Engineer: The problem is holding a helical surface that mixes charged and polar side chains with small hydrophobic patches. The target is an HTH tetR-type domain-containing protein from Secundilactobacillus, and the binder is a 63-residue minibinder.

Target: MARTKAFEIDEVLDKAMRLFWTQGYEKTSMQDLVDTMGINRKSIYDTFGDKHTLFLKTLKRYDAFATGLFQTASDSETTLIGKLRAIFRSAAFQDPTSPKGCLMVNSATELAVIDPEVGAILKEMFARNQHQFATMLGQAQLRGELATNLDPDALASYLNNAFTGLRVMTKVQPSDQELDQIIDMTLATIKS

Starting binder: DSFKKFLLRQMKKFIKNHFKQFLKDYKALIKNGASDEKFQKLFDFFFDRFDDQIDFYLDLLFE

The two are predicted to dock like this:
């Protein structure tokens, strides 16, 4: 079976990821993938496997993408509150060239309950986000920026939930003021 | 390929910024006269995060 080397695996995987991000797993047909990825059906199967296997690969790619955005936002600031604000604002005020919302969150609502394999990957992705928050909070406690009587793991769980909810809210396009008010209220819980 | 180059750039950025943050936190602990226990927690945070993130990038690079 001939496998073309005329396409870049990374580029076509990115196109598949963005299609699933836009319209979800179930609504995306193999023909939609052929049209978007620009390679024939056989090449998709030979390179990535079936639709389900391809989707799992797109989730892992999205994980790397989202982890990078989180880190970039965190690194742009030096204080705990500054880092958290930058992270939350990066989700609220997405790059206009990206699909709306979050592939991770969208996939959780569509598939997590009914697809154990997708659910396991999503659990790891949510755990990675929580760990990133927990690490920031623990370091802030060492610096004296956060009260030491607070449980950084519990607070990280709260922040991870707030972050998830914000990514849902952005899909209904609230005003910039409303998004900033949500972020301000979220961060107010940390300041106390 | 371009995704592997992207992952390598992200990994380099992480390493640089992780050490920069560690140095900032270390200096703060020195300035505040922190206990040995607080320094140990700082090292634990640093290495735990480093190991998890590097393993994440390596898993993707060798997938």
């Amino acid at each position: 079976m001939a496998r073309t080397k005329a396409f870049e695996i990374d580029e076509v995987l990115d196109k598949a990821m963005r299609l699933f991000w836009t319209q979800g797993y179930e609504k995306t047909s193999m023909q939609d993938l052929v049209d978007t990825m620009g390679i024939n059906r056989k090449s998709i199967y030979d390179t990535f496997g079936d639709k389900h296997t391809l989707f799992l690969k797109t989730l892992k790619r999205y994980d790397a993408f989202a982890t990078g955005l989180f880190q970039t936002a965190s690194d742009s600031e030096t204080t705990l509150i500054g880092k958290l604000r930058a992270i939350f604002r990066s989700a609220a005020f997405q790059d206009p060239t990206s699909p709306k919302g979050c592939l991770m969150v969208n996939s959780a609502t569509e598939l997590a309950v009914i697809d154990p394999e997708v659910g396991a990957i999503l659990k790891e992705m949510f755990a990675r986000n929580q760990h990133q928050f927990a690490t920031m909070l623990g370091q802030a406690q060492l610096r004296g920026e956060l009260a030491t009587n607070l449980d950084p793991d519990a607070l990280a769980s709260y922040l991870n939930n707030a972050f998830t909810g914000l990514r849902v809210m952005t899909k209904v396009q609230p005003s910039d003021q409303e998004l900033d008010q949500i972020i301000d209220m979220t961060l107010a819980t940390i300041k106390s | 390929d371009s995704f592997k180059k992207f992952l390598l750039r992200q990994m380099k950025k992480f390493i640089k910024n992780h050490f920069k943050q560690f140095l900032k936190d270390y200096k703060a602990l020195i300035k505040n006269g922190a206990s040995d226990e607080k320094f140990q927690k700082l090292f634990d945070f640093f290495f735990d995060r480093f190991d998890d993130q590097i393993d994440f990038y390596l898993d993707l690079l060798f997938e």

Analyst: All structures and binding changes here are computed, and none is confirmed by measurement.

Engineer: Does Glu63→Lys, at the binder's tail, hold the target more firmly?

Analyst: The starting binder has no reliable pose, so its contacts are unknown. Predicted binding is about as firm, and the pose stays unresolved.

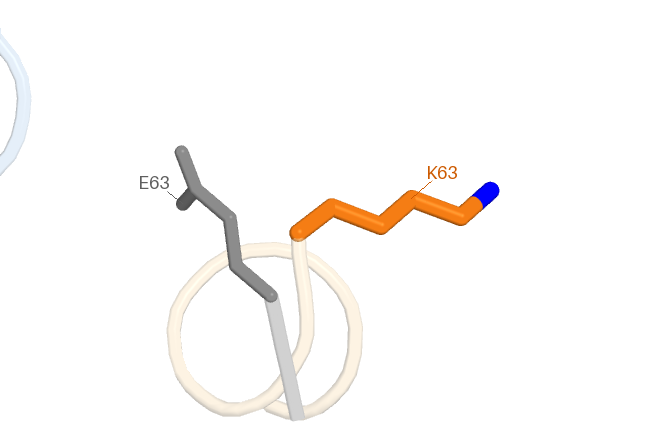
Glu63→Lys, with no target residue near enough to draw; close-ups show old side chains gray, new ones orange and target residues blue. Dashes in these pictures mark polar contacts in a single prediction; a bond that most other predictions lack is treated as absent in the text.

Engineer: How would Phe3→Ser + Arg49→Lys, one in each helix, change engagement?

Analyst: Predicted engagement weakens. Without a dependable pose, contacts cannot explain why.

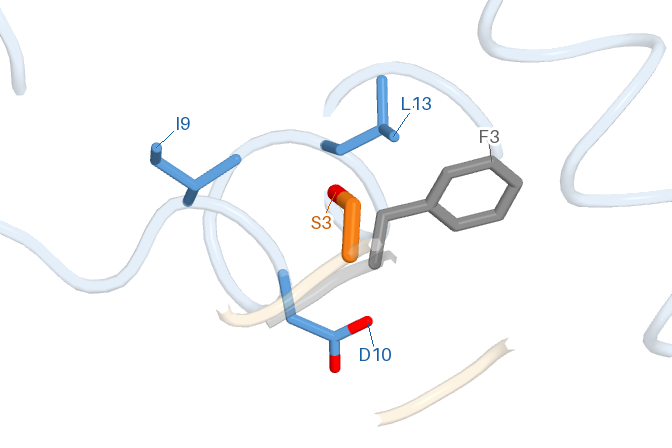
Phe3→Ser beside target Ile9, Asp10 and Leu13.

Engineer: Would Glu63→Asp mature affinity?

Analyst: No, predicted affinity stays flat. Shortening the acid leaves the placement uncertain.

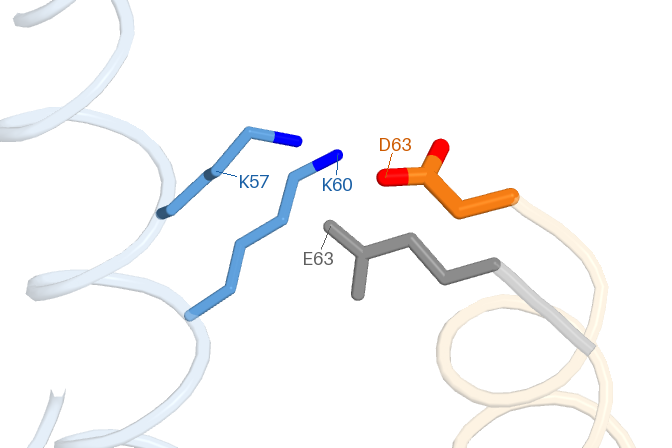
Glu63→Asp beside target Lys57 and Lys60.

Engineer: Is binding firmer with Phe3→Leu + Leu29→Gln + Arg49→Tyr + Glu63→Ile?

Analyst: No, it is modelled as less firm, with no clear pose and no single mutation to blame.

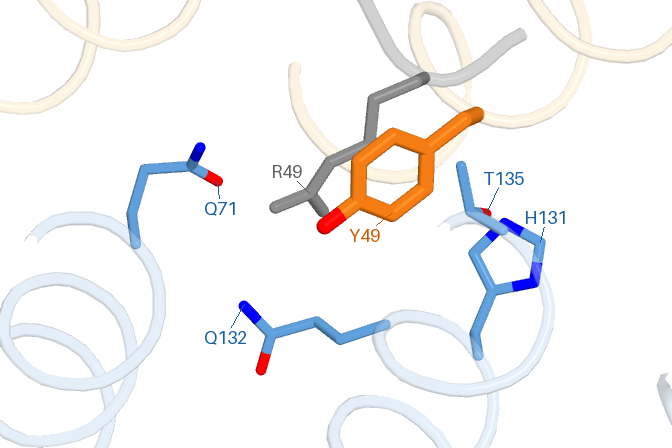
Arg49→Tyr beside target Gln71, His131, Gln132 and Thr135.

Engineer: What does Gln21→Asp, in the first helix, do to engagement?

Analyst: Predicted engagement is essentially unchanged. The added charge does not settle the binder.

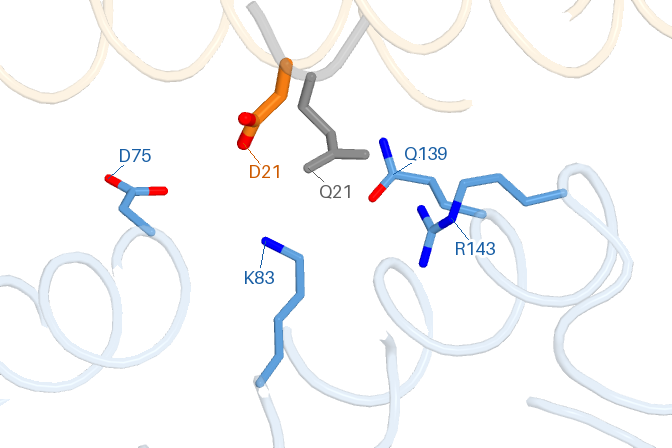
Gln21→Asp beside target Asp75, Lys83, Gln139 and Arg143.

Engineer: Is Phe56→Tyr, in the second helix, affinity-maturing?

Analyst: No, computed affinity stays level, and the pose remains uncertain.

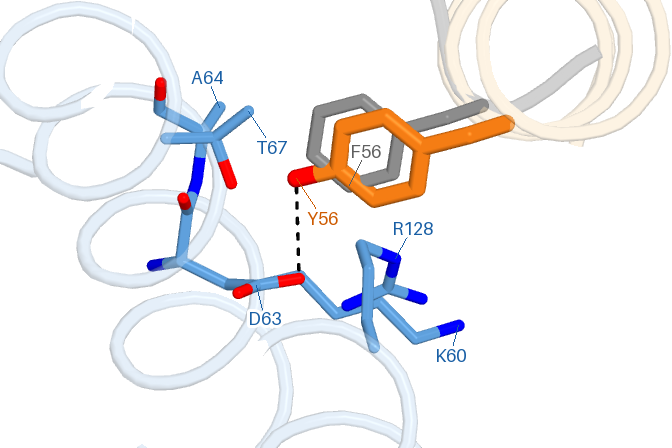
Phe56→Tyr beside target Asp63, Ala64, Thr67 and Arg128.

Engineer: Does Ser2→Pro + Gln10→Met, both in the first helix, tighten the hold?

Analyst: Yes, predicted binding is far firmer, and this becomes the running best. A credible pose appears, with Pro2 against target Asp10. Met10 covers target Gly68 and makes a backbone hydrogen bond with target Gln71. Proline may stabilize the helix start while methionine fills the space over glycine, but their contributions are not separated.

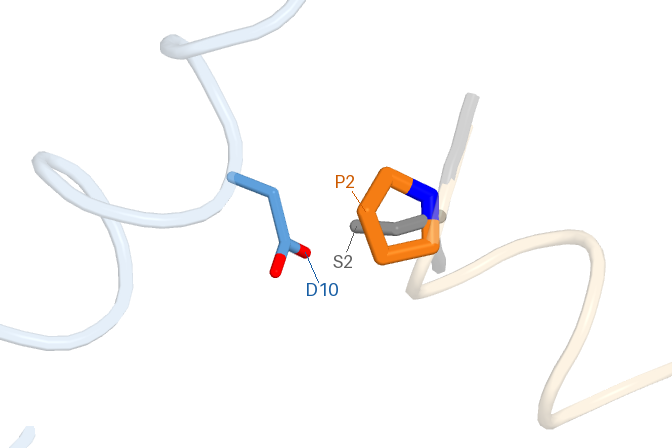
Ser2→Pro beside target Asp10.

Engineer: Binder Phe6 rests against target Phe65. How would Phe6→Trp affect engagement?

Analyst: Predicted engagement weakens sharply, and the pose is lost. The larger ring probably fits poorly there.

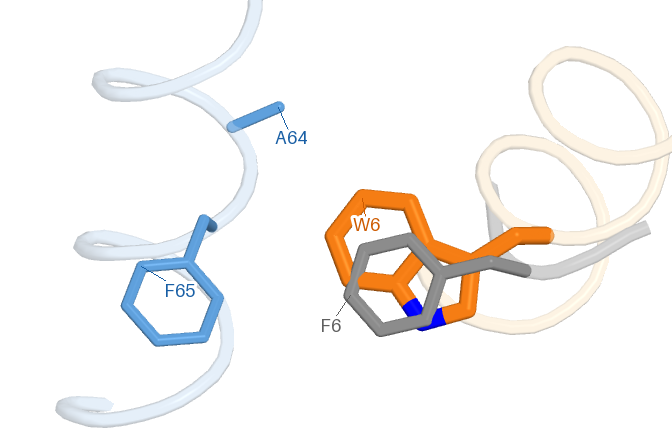
Phe6→Trp beside target Ala64 and Phe65.

Engineer: Binder Phe46 has no consistent target contact. Would Phe46→Tyr mature affinity?

Analyst: No, predicted affinity erodes severely, and the pose again becomes unreliable. Contacts do not explain this.

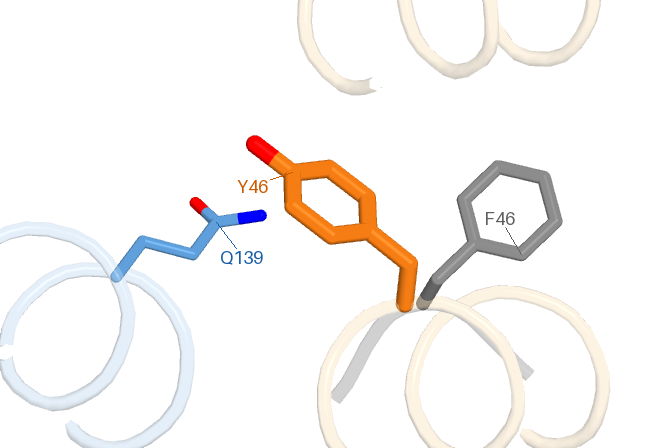
Phe46→Tyr beside target Gln139.

Engineer: Is binding firmer with Lys24→Arg + Phe45→Ile + Gln53→Met + Phe56→Tyr? On the target, Lys24 grazes Thr78, Phe45 covers Thr135, Gly138, Gln139 and Leu142, Gln53 hydrogen-bonds to Gln132, and Phe56 touches Asp63, Ala64, Thr67 and Arg128.

Analyst: Yes, predicted binding is firmer, making this the running best. Tyr56 hydrogen-bonds to target Asp63 and the Ala64 backbone, while Met53 lies against target Arg128. These gains may outweigh Ile45 losing target Leu142 and Arg24 approaching the like-charged target Lys83. No mutation takes sole credit, and Tyr56 alone made no difference to the starting binder.

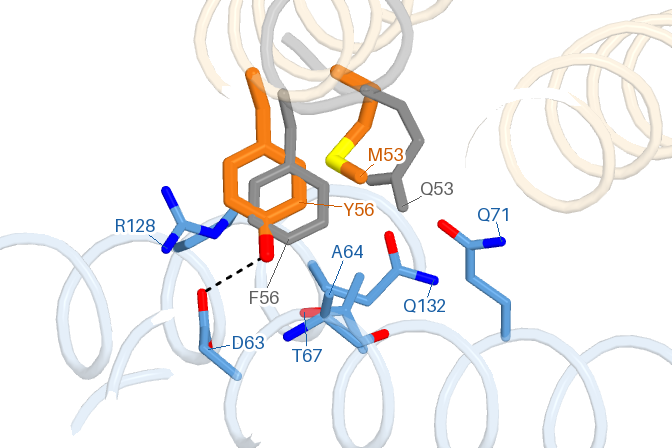
Phe56→Tyr + Gln53→Met beside target Asp63, Ala64, Arg128 and Gln132.

Engineer: Binder Phe46 still lacks a steady partner. How does Phe46→Tyr change engagement now?

Analyst: Predicted engagement is about unchanged. Tyr46 reaches target Gln139, and target Leu142 trades binder Leu29 and Lys38 for Ile45. A mutation's cost evidently depends on the surrounding sequence.

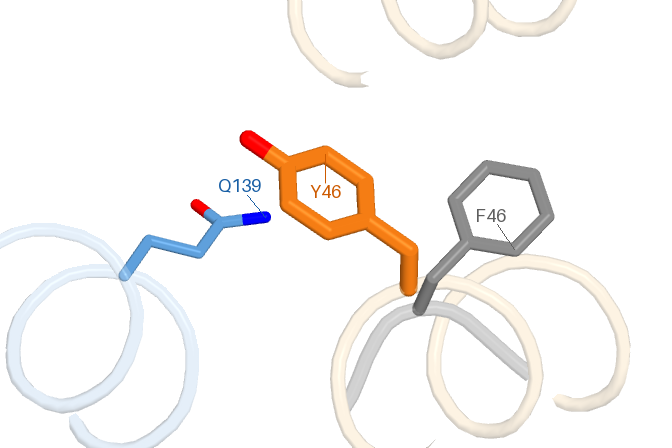
Phe46→Tyr beside target Gln139.

Engineer: Binder Asp48 hydrogen-bonds to target His131. Would Asp48→Asn mature affinity?

Analyst: No, predicted affinity stays flat. Asn48 only brushes the histidine, suggesting that bond contributes little.

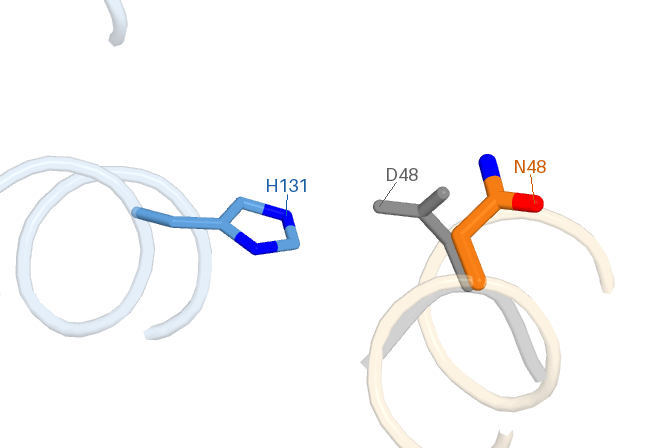
Asp48→Asn beside target His131.

Engineer: Does Phe3→Asn + Tyr56→His bind more firmly? Phe3 lies against target Arg61, Ala64 and Phe65, and Tyr56 bridges target Asp63, Ala64, Thr67 and Arg128.

Analyst: No, far less firmly in the prediction. Asn3 keeps target Arg61 but shifts toward Leu13 and Lys57. His56 hydrogen-bonds to target Asp63 and Arg128 but loses Ala64 and Thr67. The new polar contacts probably cannot replace large-ring packing, though either mutation could dominate.

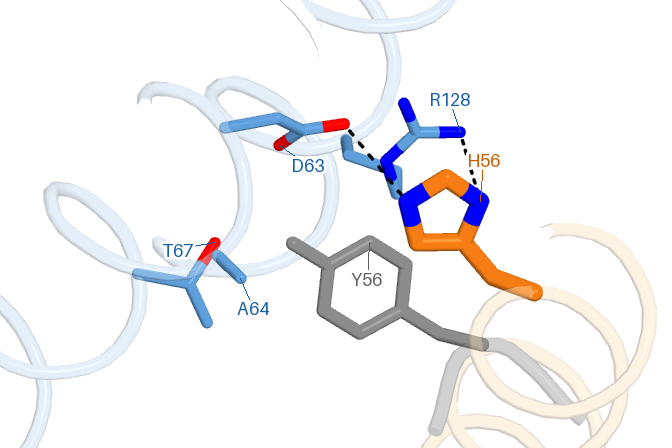
Tyr56→His beside target Asp63, Ala64, Thr67 and Arg128.

Engineer: Binder Asp52 touches and hydrogen-bonds to target His131. What would Asp52→Val do to engagement?

Analyst: Predicted engagement strengthens, and this is the new running best. Val52 keeps the packing, while binder Arg49 gains a hydrogen bond to that histidine. Valine likely covers the ring without the cost of stripping water from a carboxylate.

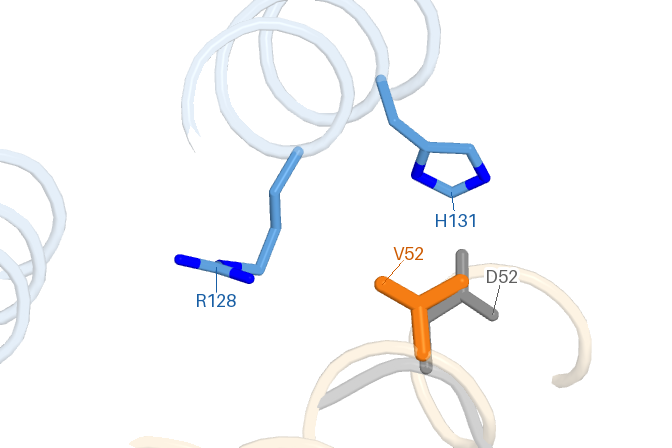
Asp52→Val beside target Arg128 and His131.

Engineer: Would Phe6→Trp + Asn17→Gln mature affinity? Phe6 touches target Ala64 and Phe65, and Asn17 hydrogen-bonds to target Asp75.

Analyst: No, predicted affinity erodes. Trp6 keeps both partners, but binder Phe3 loses target Phe65, and Gln17 touches target Asp75 without the hydrogen bond. Crowding by tryptophan would fit both rounds that include it, though Gln17 may contribute.

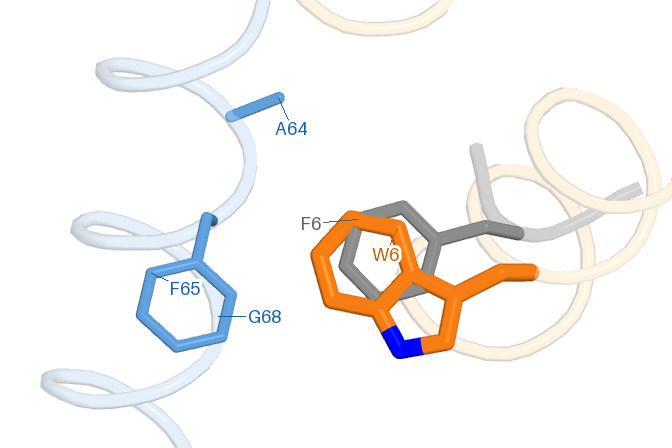
Phe6→Trp beside target Ala64, Phe65 and Gly68.

Engineer: Is the hold firmer with Phe3→Tyr + His18→Asn + Leu42→Tyr + Arg49→Met? On the target, Phe3 covers Arg61, Ala64 and Phe65, His18 skims Gln139, Leu42 meets Leu142, and Arg49 hydrogen-bonds to His131 and Gln132.

Analyst: No, it is predicted to be about as firm. Tyr3 keeps the same partners, Asn18 has no steady one, and Tyr42 adds a hydrogen bond to target Gln139. Met49 preserves arginine's packing without its hydrogen bonds. Gains and losses may cancel.

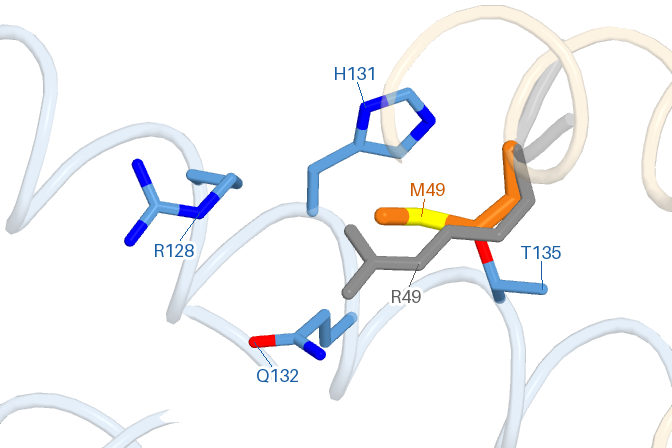
Arg49→Met beside target His131, Gln132 and Thr135.

Engineer: How would Phe46→Tyr + Arg49→Asp change engagement? Phe46 has no stable contact, while Arg49 spans target His131, Gln132 and Thr135.

Analyst: Predicted engagement stays much the same. Tyr46 meets target Gln139, and Asp49 keeps target His131 and Thr135 but loses Gln132. A positive charge at binder position 49 seems dispensable here.

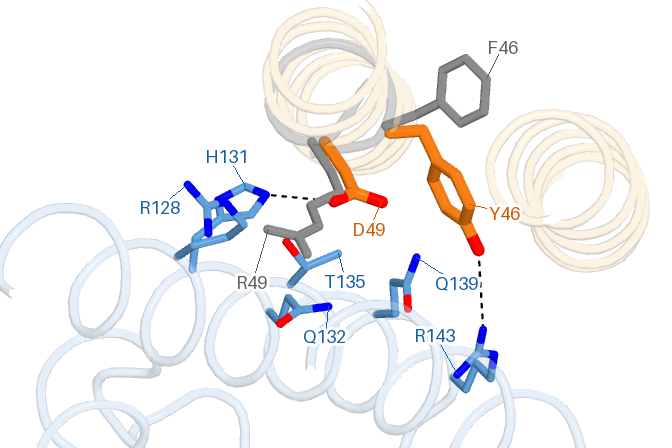
Arg49→Asp + Phe46→Tyr beside target His131, Gln132, Thr135 and Gln139.

Engineer: Is Leu60→Tyr + Glu63→Phe affinity-maturing? Binder Leu60 lightly touches target Lys60 and Ala64, and Glu63 forms a salt bridge with that lysine.

Analyst: No, predicted affinity falls steeply. Both rings lie against target Lys60, and Tyr60 hydrogen-bonds to target Asp63, but the salt bridge disappears. That loss or the added bulk may be responsible. The earlier neutral swaps at binder position 63 had no reliable pose, so they cannot settle it.

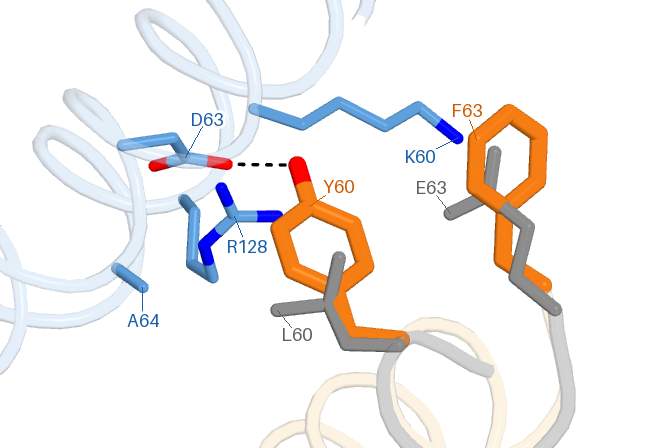
Leu60→Tyr + Glu63→Phe beside target Lys60, Asp63, Ala64 and Arg128.

Engineer: Which design is best overall?

Analyst: The one carrying Ser2→Pro + Gln10→Met + Lys24→Arg + Phe45→Ile + Asp52→Val + Gln53→Met + Phe56→Tyr. Its modelled interface is confident, and its predicted binding far exceeds the starting binder's.

Final binder: DPFKKFLLRMMKKFIKNHFKQFLRDYKALIKNGASDEKFQKLFDIFFDRFDVMIDYYLDLLFE

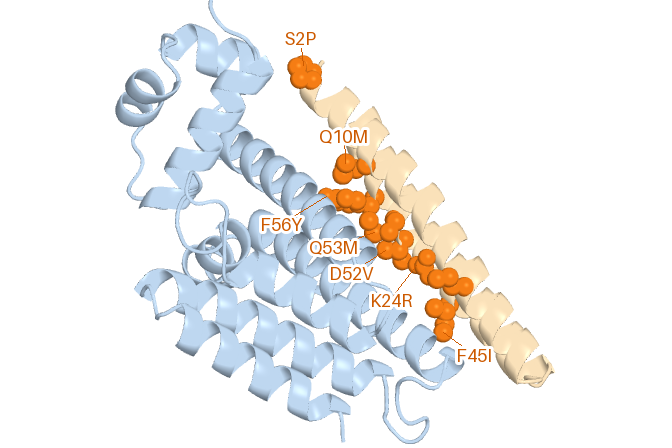
The final complex, with the target pale blue, the binder pale orange and side chains that differ from the start as orange spheres.

Engineer: What does this target want from a binder?

Analyst: The predictions favor two helices with closely fitted hydrophobic side chains. On the first, they favor Phe3 and Phe6 over target Ala64 and Phe65, plus Pro2 together with Met10, which covers target Gly68. On the second, they favor nonpolar Val52 against target His131 and, as part of a group, Ile45 over target Gly138, Met53 along target Arg128 and Tyr56 bonding to target Asp63.

Polar contacts complete the modelled interface: binder Asn17, Asp25 and Glu63 pair with target Asp75, Arg143 and Lys60, respectively. Binder positions 48 and 49 appear more forgiving.

The predictions disfavor tryptophan at binder position 6 and aspartate at 52. With less certainty, because the mutations came in combination, they also disfavor losing the large rings at 3 and 56 or adding rings at 60 and 63.